The target is an adhesin-like protein from Methanobrevibacter, possibly a single domain of it, and the binder is a nanobody of 117 residues. Every structure and outcome here is computed, with binding judged from how modelled complexes score, and none is measured.

Target sequence: MVSNYIIVLPVLSADDLIKKQGTPNQFVAALVNGTGAPYPSQSVTFNINGVLYNRVTDGSGLAKLNINLMPGEYIITSSYNGTNIANKVTVTS

Starting nanobody: QVQLVESGGGLVQSGDSLRLSCTASGRISSFEAMGWYRQAPGKRRELVADIYSDGDTDYADSVKGRFTISRDNTKDTVYLQMNSLKPEDTAVYYCNAFSSSRKRRYWGKGTQVTVSS

This is the structural model for those sequences.
Amino acid sequence: MVSNYIIVLPVLSADDLIKKQGTPNQFVAALVNGTGAPYPSQSVTFNINGVLYNRVTDGSGLAKLNINLMPGEYIITSSYNGTNIANKVTVTS
Amino acid sequence: QVQLVESGGGLVQSGDSLRLSCTASGRISSFEAMGWYRQAPGKRRELVADIYSDGDTDYADSVKGRFTISRDNTKDTVYLQMNSLKPEDTAVYYCNAFSSSRKRRYWGKGTQVTVSS
Repeated sequence: MVSNYIIVLPVLSADDLIKKQGTPNQFVAALVNGTGAPYPSQSVTFNINGVLYNRVTDGSGLAKLNINLMPGEYIITSSYNGTNIANKVTVTS
Repeated sequence: QVQLVESGGGLVQSGDSLRLSCTASGRISSFEAMGWYRQAPGKRRELVADIYSDGDTDYADSVKGRFTISRDNTKDTVYLQMNSLKPEDTAVYYCNAFSSSRKRRYWGKGTQVTVSS
């Protein structure tokens, strides 16, 4: 098979999270592959409050982290294959 | 090389409980994640529950509050306690393990759970 194509790197994206302390709301990062499809079974690293967490993307390309932190504002960094994005996590009382 | 063997499935009534077990041929502490997926006839295989190497867990919305995943590293076994079962939980349940070092998922052969109304 011979084809011409544009190679696009996987894309990691996420929204900021606002949650009340003790609720089950998760921080979610989405990963798509170079063709724009959800990218399952990929390890994403989260860094929040100085601690690293590894999570695996599901069939929809989503990696999820439970947030069990005291009220405050935190920066979470999501990393995949050298790509980093940053988001704000706000935990309210 | 890695083998996962499920047990504990069966036929139960709505409202009953079952406990599934998955025993690994290797040390389960070496996997980044272990968990359970299920597949009902005509449907996609879906995540039910994961337990991560740090001990944290994640659940499908449809089972939150009813199912509990746990593990015993000394027995290399992961458990799924399924309470308040519904007919919608009828499926083949598959044990799953993810190795980040091998960049590979491993699957068991599955165990049938059937919930009658």

Numbering runs sequentially along each chain, with no antibody scheme. The starting design sits against the target's strands and neighbouring loops. In CDR1, E32 reaches target S43, N54 and V56. In CDR2, Y52, D54 and D56 gather around target R55, while D56 and T57 hydrogen-bond to target N66, and D58 to target Q26. In CDR3, F98 and R105 rest on target S41, with F98 also covering target V56.

Each trial mutates the nanobody and is compared with the reference, the best design so far.

What happens with D56N in CDR2 and R105Y in CDR3? Computed binding goes down sharply. Binder D56 forms a salt bridge with target R55, which neutral asparagine cannot do, and R105 hydrogen-bonds to target S41. The variant has no reliable placement, so its contacts are unknown and neither mutation can be singled out.

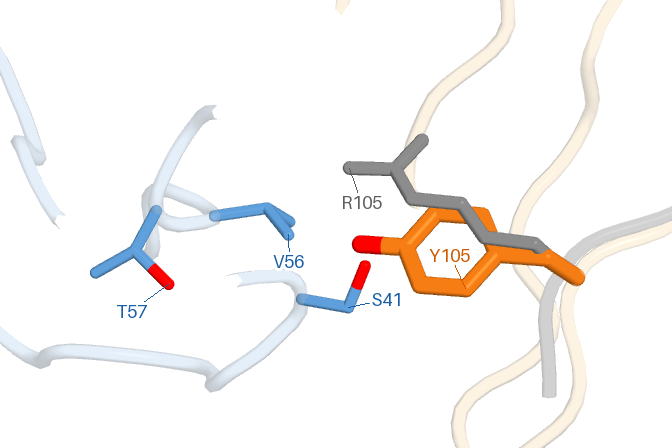
R105Y overlaid on the reference pose near target S41, V56 and T57, with the old side chain gray, the new one orange and target residues blue. Only one of the repeated predictions is pictured each time, with dashes for its possible hydrogen bonds; the text follows the consensus of the predictions, so the two can differ.

How do D58S and R105N fare together? They score far below the reference. Both shorten side chains that form hydrogen bonds, binder D58 to target Q26 and R105 to target S41. Lost reach is plausible, but the docking is too uncertain to confirm it.

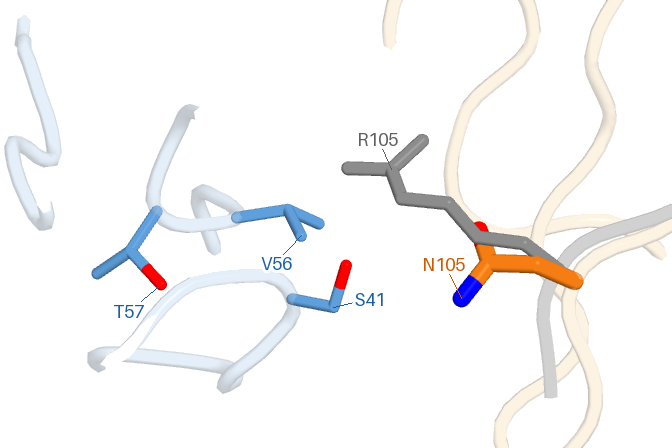
R105N overlaid on the reference pose, with target S41, V56 and T57.

What about E32D in CDR1 with F98R in CDR3? This pair is far inferior by the score, and its position is unresolved. Aspartate may fall short of target S43, while arginine puts a charge where a ring lay against target V56.

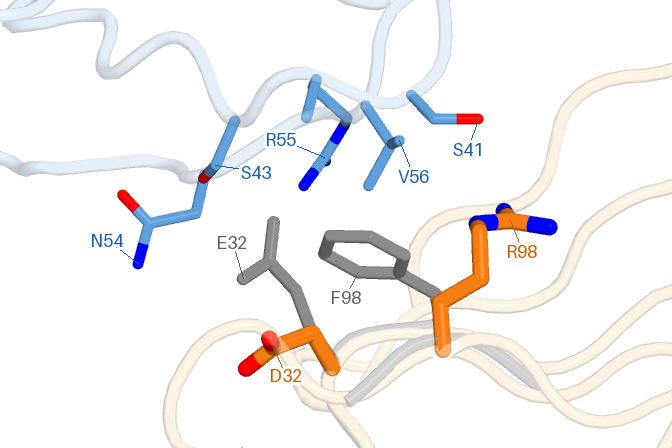
E32D and F98R overlaid on the reference pose, with target S41, S43, N54, R55 and V56.

Does combining D54P and F98W help? Computed binding falls a long way. Proline removes binder D54's salt bridge to target R55 and constrains CDR2, while tryptophan adds bulk over target S41 and V56. Either could explain why no dependable pose emerges.

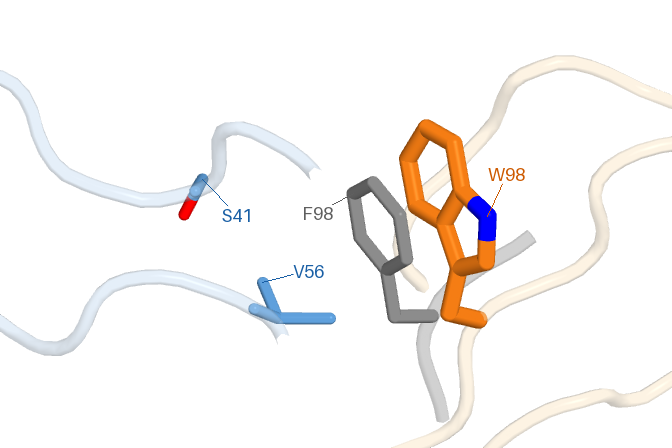
F98W overlaid on the reference pose beside target S41 and V56.

What comes of the CDR2 neighbours D56N and T57R? The variant scores well below the reference and cannot be placed with confidence. Binder T57 binds target N66 through its backbone, which arginine could in principle preserve. However, trading an acid for an amide and adding a base may be unwelcome near positive target R55.

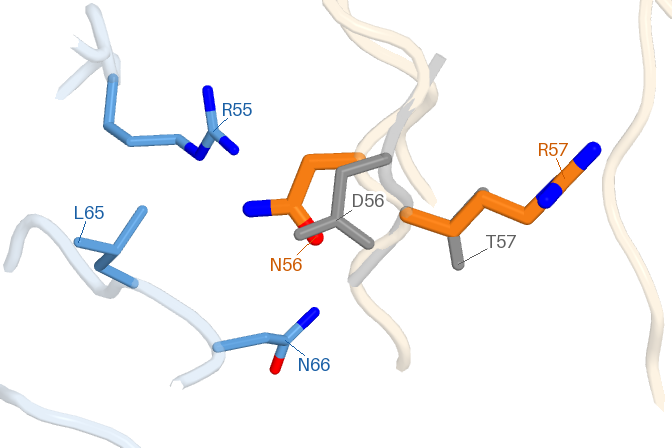
D56N and T57R overlaid on the reference pose, with target R55, L65 and N66.

How does E32P do alongside D58E? It is inferior by the score, by a wide margin. Proline cannot make E32's hydrogen bond to target S43, and glutamate lengthens the side chain facing target Q26. The uncertain model cannot separate these effects.

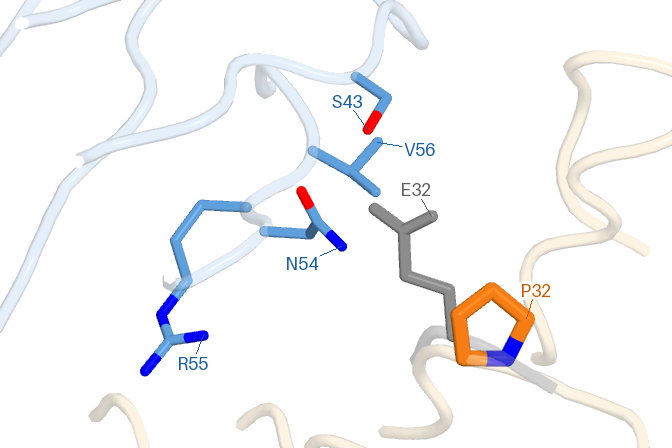
E32P with target S43, N54, R55 and V56.

What do Y52M and D58L do in CDR2? Computed binding drops steeply, with no trustworthy arrangement of the chains. Methionine gives up the flat ring lying against target R55, and leucine has no polar group to offer target Q26. Either loss may matter.

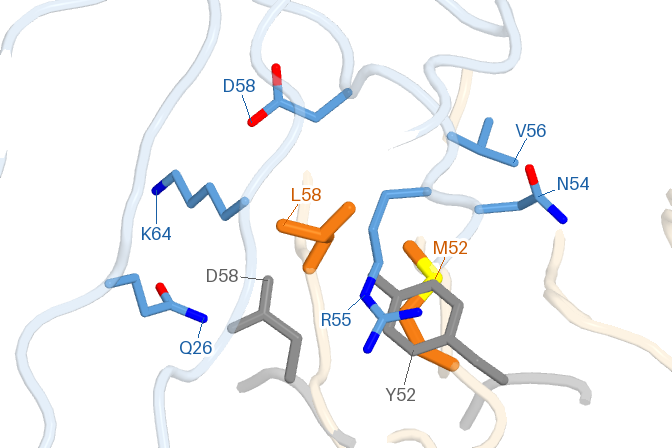
Y52M and D58L with target Q26, N54, R55, V56, D58 and K64.

And A33L in CDR1 with F98N in CDR3? This variant scores above the reference and replaces it. Where alanine only grazed target V56, leucine packs against it. N98 keeps the phenylalanine's contacts with target S41 and V56, adding hydrogen bonds to S41 and the backbone of target T57. That suggests a good match to a patch mixing a hydrophobic side chain with polar groups, though neither mutation can take sole credit.

The pose also shifts. Binder D58 gains a salt bridge to target K64, and S100 and R105 settle against target S43 and G59 respectively. E32 loses its bond to target S43 and its contact with target N54, and R105 its bond to target S41. Both mutations carry forward.

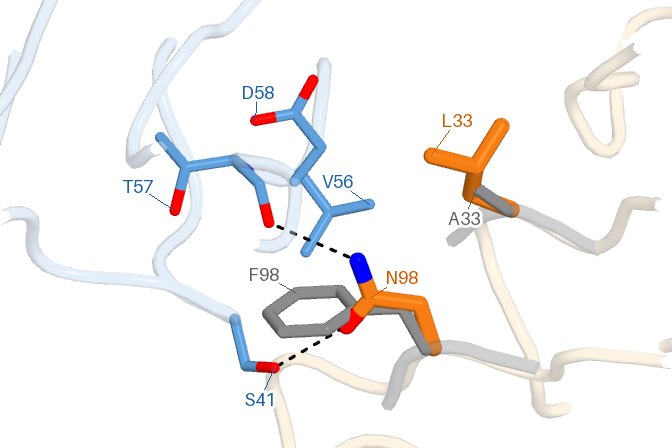
F98N and A33L, with the old binder overlaid on the new pose, beside target S41, V56, T57 and D58.

What follows from S100P and R104D in CDR3? The result is far inferior by the score, and the pose becomes doubtful. Binder S100 lies against target Q42 and S43, whereas R104 only brushes target S41. Proline may distort the loop, or the charge reversal may unsettle it.

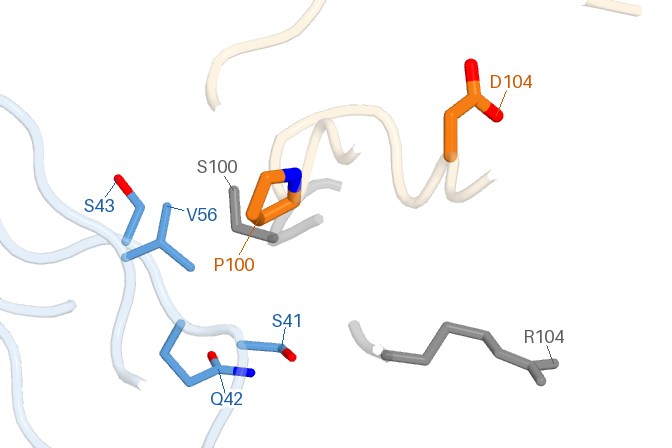
S100P and R104D with target S41, Q42, S43 and V56.

How does R104L fare alone? Computed binding goes down heavily, and no convincing pose remains. The arginine's faint contact with target S41 does not explain so large an effect.

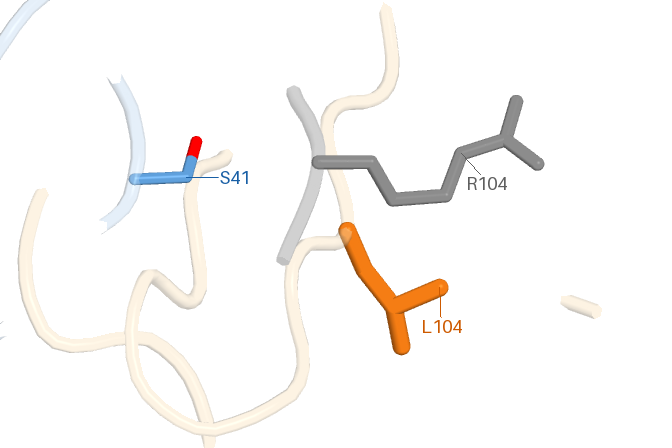
R104L overlaid on the reference pose near target S41.

What about S99K, also in CDR3? It scores far below the reference. Serine just skims target S41, and lysine finds no stable partner on the target. The nanobody shifts, gaining hydrogen bonds from Y52 to target V56's backbone and from R105 to target S41. It loses binder D58's salt bridge to target K64, N98's bond to target T57 and R105's contact with target G59, so the cost seems indirect.

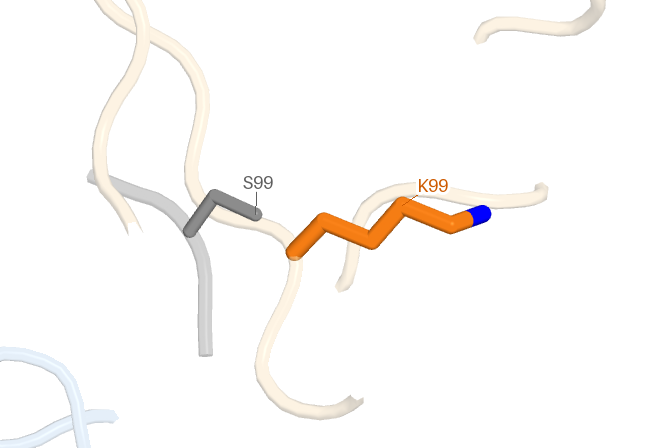
S99K, with no target residue close enough to be drawn.

Where do D54S and D56Y leave the design? They leave it greatly inferior by the score, with uncertain docking. Together they remove both acids that pair with target R55, a likely cause, although tyrosine's bulk near target N66 could contribute.

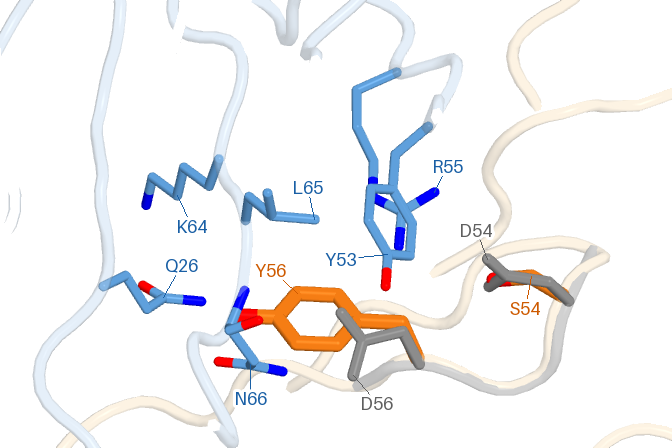
D56Y and D54S overlaid on the reference pose, with target Q26, Y53, R55, K64, L65 and N66.

What does L33F do in CDR1? Computed binding declines sharply. Leucine packs against target V56, and a broader, rigid ring may not fit there, though the model cannot place the variant well enough to show a clash.

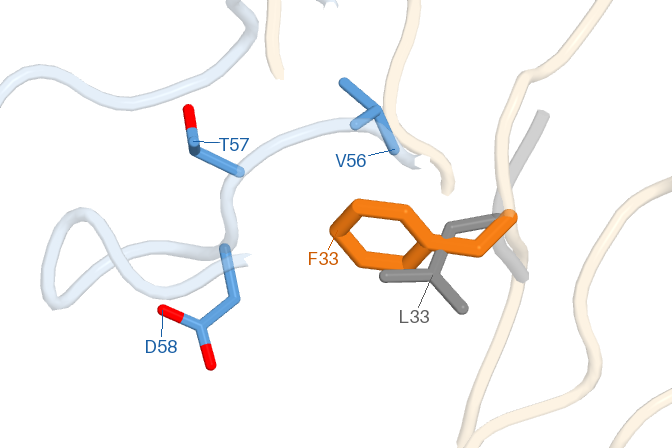
L33F overlaid on the reference pose, with target V56, T57 and D58.

How does D54R turn out in CDR2? It scores far below the reference and lacks a credible pose. The aspartate's salt bridge with target R55 gives way to two positive side chains that probably repel. Since this mutation is alone, it more directly supports keeping an acid here.

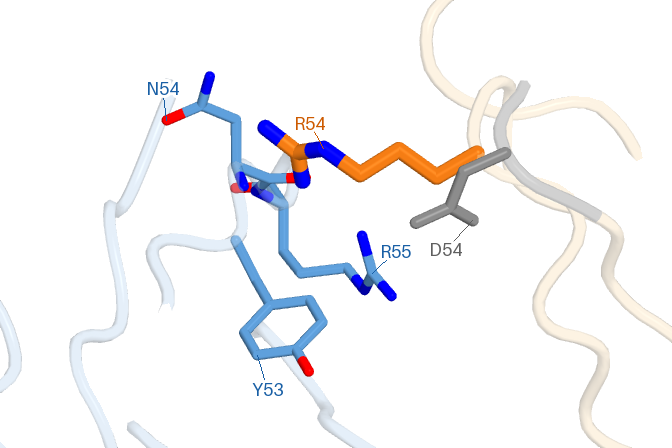
D54R overlaid on the reference pose, with target Y53, N54 and R55.

What is the effect of D58T in CDR2? Computed binding goes up substantially, and the variant becomes the reference. Threonine keeps the hydrogen bond to target Q26 and now packs against it too. The salt bridge to target K64 passes from binder D58 to binder D50. Meanwhile, L33 gains contact with target D58, and Y52 bonds to target V56's backbone.

Threonine's combination of hydroxyl and methyl seems to suit Q26. Serine and leucine each offer only one of these kinds of chemistry, and glutamate is longer and charged, but all were tried with other mutations on the starting design, so the comparison is loose.

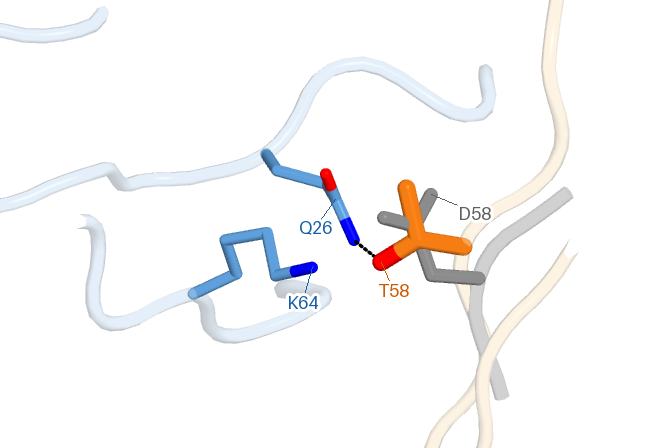
D58T with target Q26 and K64.

What does N98Q change in CDR3? It is inferior by the score, so asparagine stays. Glutamine keeps the bonds to target S41 and T57, adds one to target G59's backbone and packs against target D58, while R105 reaches target P40. But it loses contact with target V56, which may matter more than the additions.

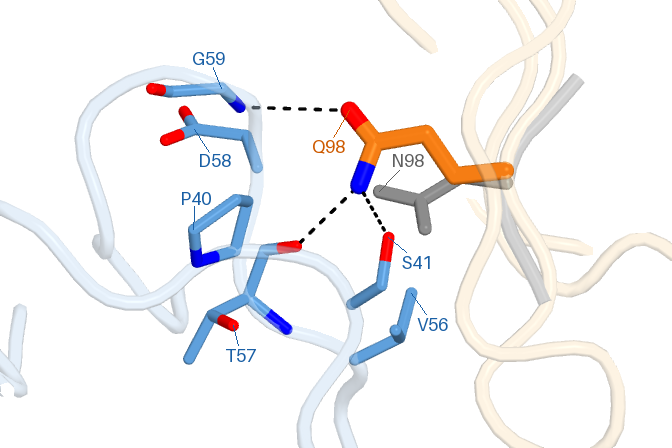
N98Q with target P40, S41, V56, T57, D58 and G59.

The best design overall carries A33L, D58T and F98N. It scores far above the start, with a confidently predicted interface.

Final nanobody: QVQLVESGGGLVQSGDSLRLSCTASGRISSFELMGWYRQAPGKRRELVADIYSDGDTTYADSVKGRFTISRDNTKDTVYLQMNSLKPEDTAVYYCNANSSSRKRRYWGKGTQVTVSS

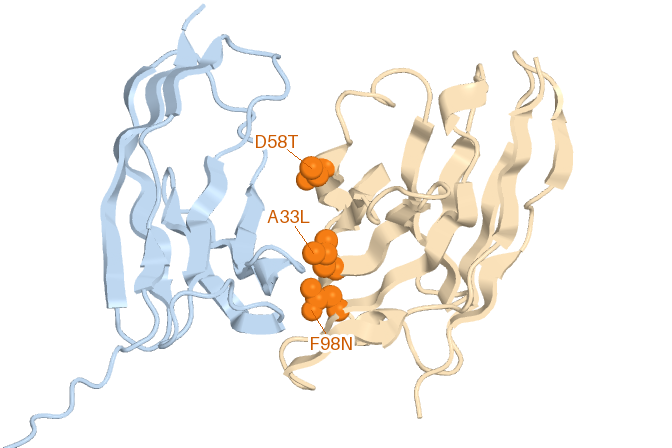
The final complex, target pale blue and binder pale orange, with side chains that differ from the start as orange spheres.

So what does this target want? The predictions favor a CDR2 with acids at binder positions 54 and 56 for target R55, Y52's ring alongside, and hydrogen bonds from binder D56 and T57 to target N66. They favor threonine at binder 58 against target Q26, with D50 pairing with target K64 despite lying near the like-charged target D58. Around target V56, they favor a medium hydrophobic leucine at binder 33 and a short amide at 98 that also bonds to target S41 and T57's backbone.

The changes to avoid, by these predictions, are a positive charge at binder 54, phenylalanine at 33 and a longer amide at 98. Binder S99 and R104 are also best retained, as replacing either lowers computed binding greatly even though they hardly meet the target.